# Recognizing a nonpolar patch with a charged rim on VapC45

The site on the VapC45 PIN-like domain-containing protein from Frankiaceae posed a mixed chemical problem. Its helices exposed valine, proline, isoleucine and alanine, bordered by glutamates and an arginine. A binder had to cover the nonpolar surface while accommodating charges that are costly to remove from water.

Target sequence: MNAAADLQARFFVNENTLPLGKALAAVRTDVIHPGHRRCPITLGTKDVRWLPYVGEEGLLLITRDNMIRCRAVEKQIFLASEVKGLFLTKSGSMSRWDMLRMVVQHWGKIEPLVEEKGPFFYSLTQAGVRKLTLPVPQDLRGQEDES

Starting minibinder, 78 residues: QKEFFKSKKEYEKLIKEFEKEVKEIVKKKEKKNPGNEEAKKIIKITARVIIKIIERIKLTLKDLEELMKKFKEIFKDD

This is the structural model for those sequences.
């Protein structure tokens, strides 16, 4: 019996970003995405369900869905799950090819983020990788500045 | 926009009801998925995170109700 987690998965690309996830998984054995043979998350799975899984498994999330940081419930789930997040923050007009090229070009800076303890938000653009300010849950620290 | 519960008692009642409901949903889904350890693991992980949020983070009534709705929706179609 082989579980998907036993196959050295380190990166998870969510369904919002599925073409990138499939391209990376075709050439890297440590990338999974919804519907991937070694991923227990199926296509159509809601954020509330896959965010906890990604956090529990210590996977680095790669996504172009910047609204996860803004939607109140999903943000709390992200933080409580201690998800390690890499957000493609200026990818809206990028072709799939250019997005893949950007990720590959910066892979050397992306790969070590897996070892950093979450939760965190990093941004990836053509200029590179930048850590974003992490919102603090209200009950733990009171009001916080948002960025 | 930032709406909190009108009383501590009202909040605690809703949290207790939600925790009970989460536990019942997990129990039902485990019964419907005998021998599917992967599905049961994911269900338990999700429930643990939800309970962690409601126990440790003071949510507005709107956000708590939305969290409840989303949790129930992901398990309703099984």
């Amino acid at each position: 019996m082989n579980a998907a987690a036993d196959l050295q998965a380190r990166f998870f690309v969510n369904e919002n970003t599925l073409p990138l996830g499939k391209a990376l998984a075709a050439v890297r054995t440590d990338v999974i995405h919804p519907g991937h043979r070694r991923c227990p998350i199926t296509l159509g799975t809601k954020d509330v369900r896959w965010l906890p899984y990604v956090g529990e498994e210590g996977l680095l999330l790669i996504t172009r869905d910047n609204m996860i940081r803004c939607r109140a419930v999903e943000k709390q789930i992200f933080l409580a799950s201690e998800v390690k997040g890499l957000f493609l923050t200026k990818s809206g007009s990028m072709s799939r090819w250019d997005m893949l090229r950007m990720v590959v070009q910066h892979w050397g800076k992306i790969e070590p983020l897996v070892e950093e303890k979450g939760p965190f938000f990093y941004s990836l653009t053509q200029a590179g990788v930048r850590k974003l300010t992490l919102p603090v849950p209200q009950d733990l620290r009171g009001q916080e500045d948002e960025s | 926009q930032k709406e909190f519960f009108k009383s501590k008692k009202e909040y605690e009642k809703l949290i207790k009801e939600f925790e009970k409901e989460v536990k019942e949903i997990v129990k039902k889904k485990e019964k419907k998925n005998p021998g599917n350890e992967e599905a049961k693991k994911i269900i338990k992980i999700t429930a643990r995170v939800i309970i962690k949020i409601i126990e440790r983070i003071k949510l507005t009534l709107k956000d708590l109700e939305e969290l409840m709705k989303k949790f129930k929706e992901i398990f309703k179609d099984d």

All structures and effects on binding described here were computed, not measured.

In the starting model, the binder's second helix laid I45, T46, V49 and I53 across the patch, flanked by salt bridges. Its third helix covered the target's V48, V73 and I77. Each round made one edit to the current lead, the best design so far, and the edit was carried forward only if it improved the prediction.

## The flanks of the two contacting helices

In round 1, the binder's E66->K edit lowered predicted affinity below that of the starting design. Both side chains lay against the target's V73, and binder K70 gained a contact there too. Packing did not explain the decline, although placing another positive charge near K70 may have contributed.

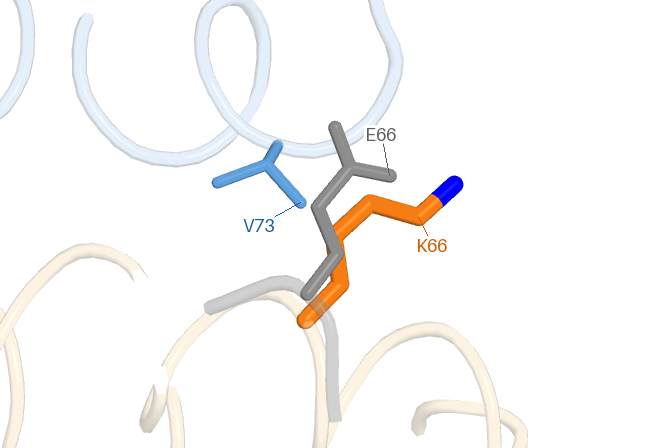
Binder edit E66->K beside target V73, with the old side chain gray, the new one orange and the target blue. In every panel, a dashed line is a polar contact in that particular model; only those that persist from model to model count as bonds in the text.

Under K41->R in round 2, the modelled interface became stronger, and the variant became the current lead. This second-helix position formed a salt bridge with the target's E57 both before and after. Arginine's broad guanidinium group offers more hydrogen-bonding geometries than lysine's amine, and perhaps met the carboxylate more comfortably.

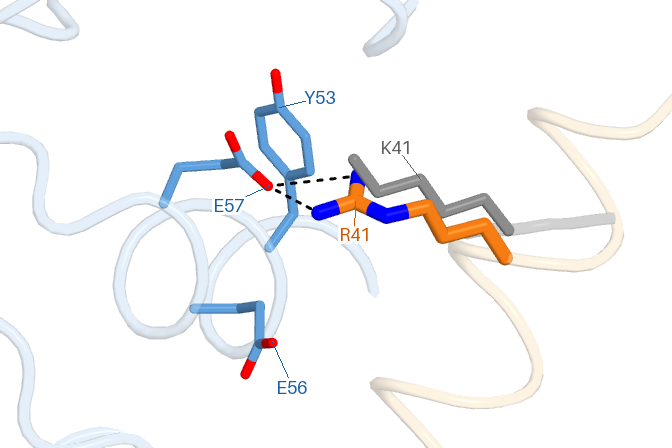
Binder edit K41->R with target Y53, E56 and E57.

## The end of the second helix and the adjoining loop

Round 3 tested E55->M, and its computed consequence for complex formation was a large loss. Binder E55 had made no lasting contact with the target, yet the methionine variant could not be placed reliably. The contacts offered no explanation.

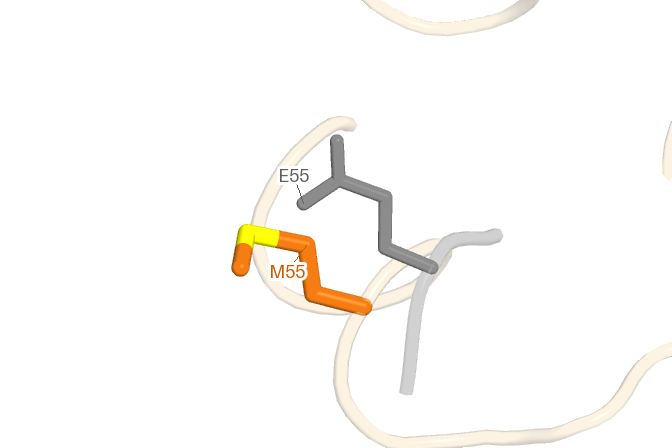
Binder edit E55->M, with no target residue near enough to draw.

In round 4, the K58->W variant's predicted affinity sank far below that of the current lead. The binder's loop lysine had paired with the target's E144, whereas tryptophan only grazed target Q138. The edit apparently gave up a salt bridge without finding a surface for the large ring.

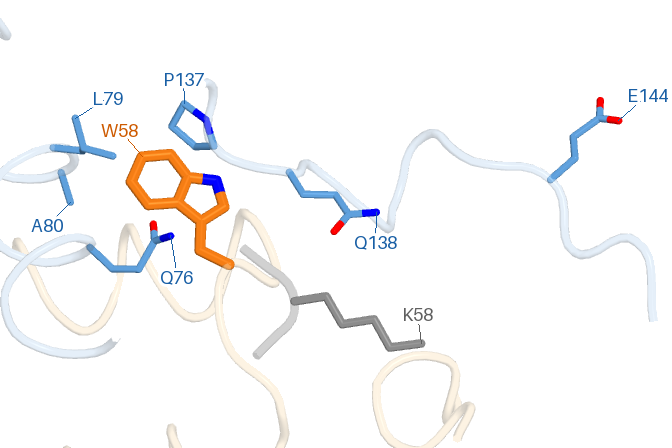
Binder edit K58->W with target residues including Q76, P137, Q138 and E144.

## The edges of the nonpolar patch

With E38->M in round 5, the interface was predicted to weaken. Binder residue 38, at the start of the second helix, rested on the target's P40 in either form. The more hydrophobic side chain found no additional partner, and glutamate may have been better suited to the water at this edge.

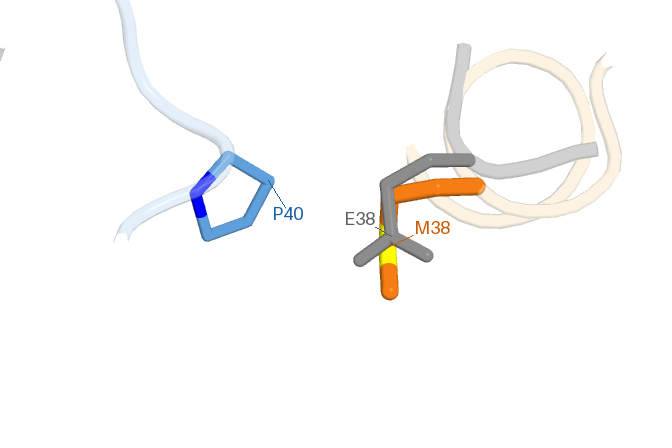
Binder edit E38->M beside target P40.

Round 6 brought K70->A and a large loss in predicted binding. From the third helix, lysine had lain against the target's V48 and V73 and paired with its E74, despite the like charge of target R71 nearby. Alanine kept only the V48 contact, and binder E66 also lost touch with V73. Lysine seemed to serve twice, through its hydrocarbon stem and its charged tip.

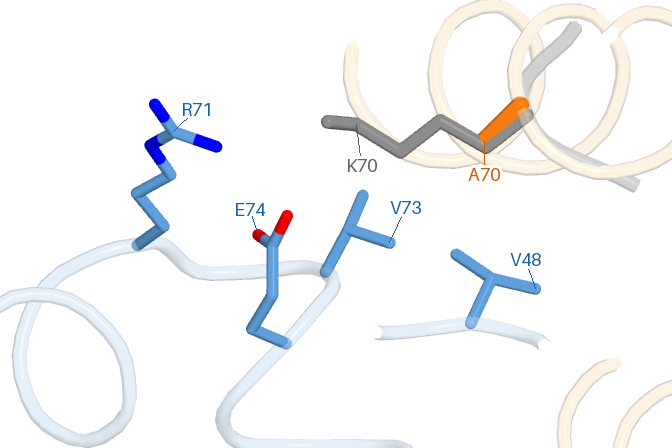
Binder edit K70->A with target V48, R71, V73 and E74.

In round 7, the A39->V variant's expected affinity fell far below the current lead's. Binder A39 had no regular partner on the target, and with valine the bound arrangement became uncertain. A beta-branched side chain may have strained or crowded the second helix, though the contacts did not establish a cause.

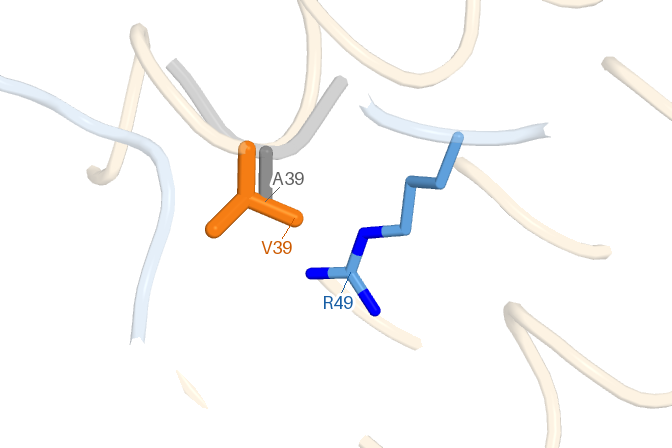
Binder edit A39->V near target R49.

Under R41->L in round 8, the computed interface became much weaker. The binder's arginine had paired with target E57, which leucine could not do, and no dependable binding mode emerged. Together with the lysine and arginine results, this suggested that the acidic rim favored a positive partner here.

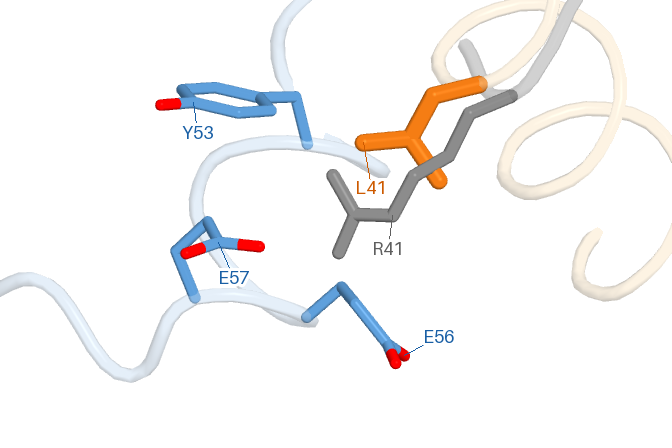
Binder edit R41->L with target Y53, E56 and E57.

## Along the target helix from A72 to S81

For K52->R in round 9, the modelled effect on complex formation was a loss. The binder's lysine had hydrogen-bonded to the backbone of target A80, packed against that residue and formed a salt bridge with target E82. Arginine retained only the hydrogen bond, while binder I42 lost contact with target R49. Preserving the charge was apparently insufficient where side-chain shape also mattered.

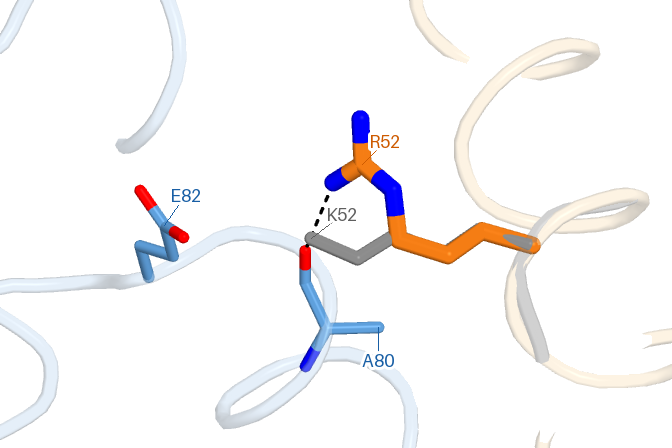
Binder edit K52->R with target A80 and E82.

In round 10, the I57->T variant's predicted affinity dropped far below the current lead's. The binder's loop isoleucine had leaned on target Q76, but threonine held no steady contact. Binder K58 picked up target L140, and binder I42 lost target R49. Whatever adjustment the loop made seemed to offer little compensation.

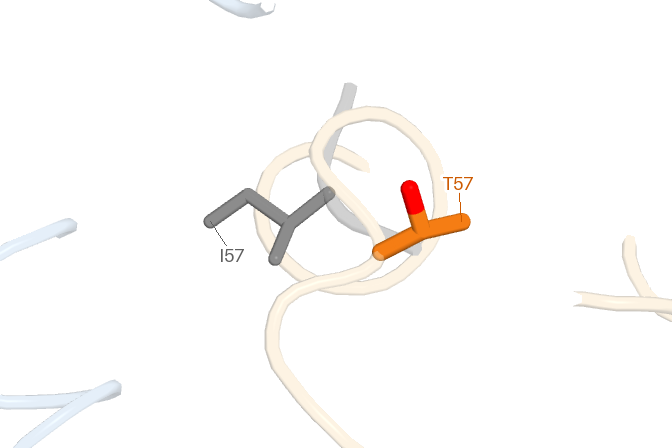
Binder edit I57->T, with the old binder overlaid on the new pose and no target residue near enough to draw.

With L67->Y in round 11, the modelled interface weakened greatly. The binder's leucine had touched target V73 and I77, while tyrosine reached only V73. The binder shifted, separating its I42, T46 and K52 from the target's R49, V48 and E82, respectively. The larger, polar-tipped ring probably fitted poorly, with effects that spread to the neighboring helix.

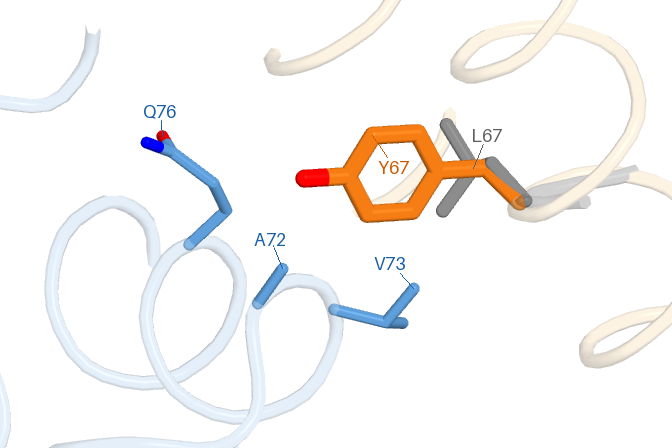
Binder edit L67->Y with target A72, V73 and Q76, the old binder overlaid on the new pose.

Round 12 introduced K52->E, with a large computed loss in complex formation. The hydrogen bond to target A80 and the salt bridge to target E82 both disappeared, leaving a glancing contact with A80. Glutamate cannot donate a hydrogen bond to a backbone carbonyl, and it was probably repelled by E82 as well.

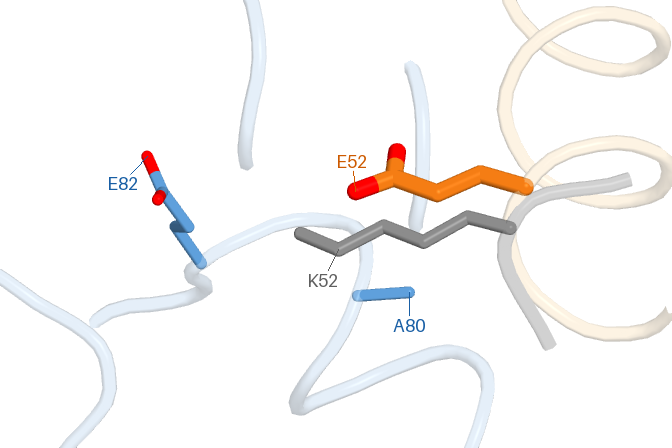
Binder edit K52->E with target A80 and E82.

## The second helix's face and the connecting loop

In round 13, the I45->V variant's predicted affinity fell below that of the current lead. Both binder side chains met the target's P52 and E56. With the partners unchanged, the likeliest cost was looser packing, since valine is one carbon smaller.

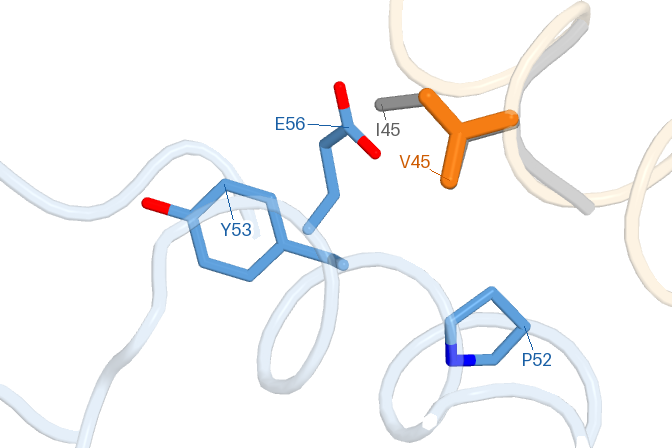
Binder edit I45->V with target P52, Y53 and E56.

Under I57->G in round 14, the interface was predicted to strengthen, and G57 joined R41 in the current lead. Like threonine, glycine gave up the contact with target Q76. This time, however, binder K58 settled against Q76, and binder L59 against target A72 and V73. In exchange, binder I42 and E66 lost their packing against target P40 and V73, respectively, and binder K70 lost its salt bridge to target E74. Glycine permits backbone angles that are difficult for beta-branched isoleucine and threonine, so it plausibly let the loop bring its neighbors onto the target.

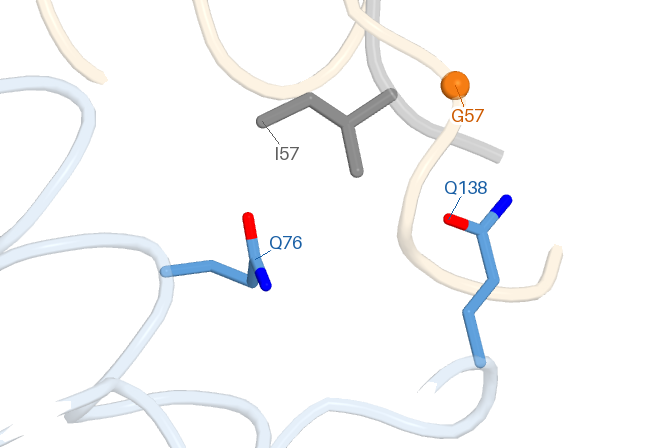
Binder edit I57->G near target Q76 and Q138.

## Beside the target's R49

Round 15 tested I42->Q, and the computed consequence for complex formation was a gain, so the edit was kept. In the preceding lead, the binder's isoleucine had only brushed target P40 and R49. Glutamine formed a hydrogen bond with R49, and its amide probably suited this polar edge better than a loosely packed hydrocarbon.

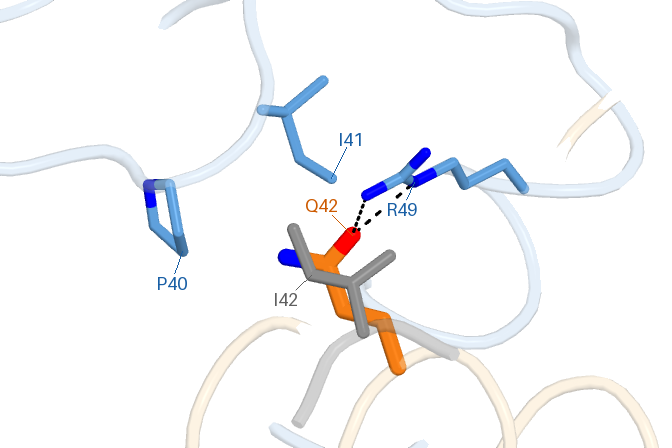
Binder edit I42->Q with target P40, I41 and R49.

In round 16, the Q42->E variant's expected affinity sank below the current lead's. Glutamate replaced the hydrogen bond to target R49 with packing and a salt bridge, and binder R41 gained a salt bridge to target E56. These contacts did not account for the result. One possibility was that partly burying a carboxylate cost more than the ion pairs repaid.

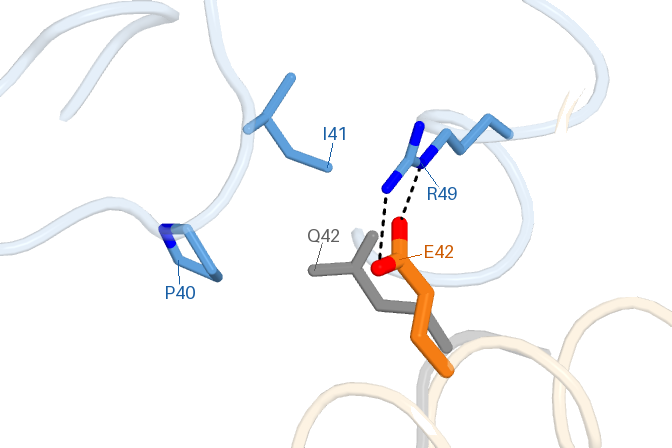
Binder edit Q42->E with target P40, I41 and R49.

## What the site asked of a binder

The best design carried K41->R, I57->G and I42->Q. Its predicted binding was far better than that of the starting design, and its interface was modelled with confidence.

Final sequence: QKEFFKSKKEYEKLIKEFEKEVKEIVKKKEKKNPGNEEAKRQIKITARVIIKIIERGKLTLKDLEELMKKFKEIFKDD

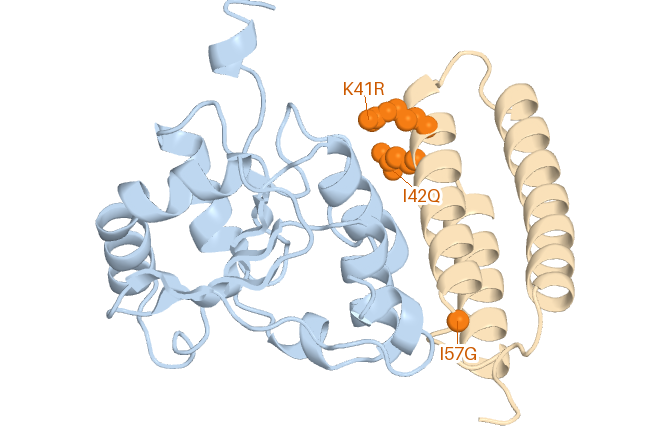
The whole final complex, with the target pale blue, the binder pale orange and side chains that differ from the start as orange spheres.

The predictions favored a nonpolar center, with binder I45, T46, V49, I53 and L67 covering the target's V48, P52, I77 and A80. Only positions 45 and 67 in this group were varied, and they preferred isoleucine to valine and leucine to tyrosine. Around that center, the models favored arginine at binder position 41 for target E57, neutral glutamine at 42 for target R49, and lysine at 52 for target A80 and E82. They also favored a long lysine at binder position 70 and glycine at 57, which appeared to let the binder's K58 and L59 pack against the target.

The predictions disfavored removing or reversing those positive charges, putting threonine at binder position 57 or tryptophan at 58, and adding hydrophobic bulk at 38, 39 or 55. Even positions without a steady target contact could be sensitive, and extra salt bridges did not guarantee better predicted binding.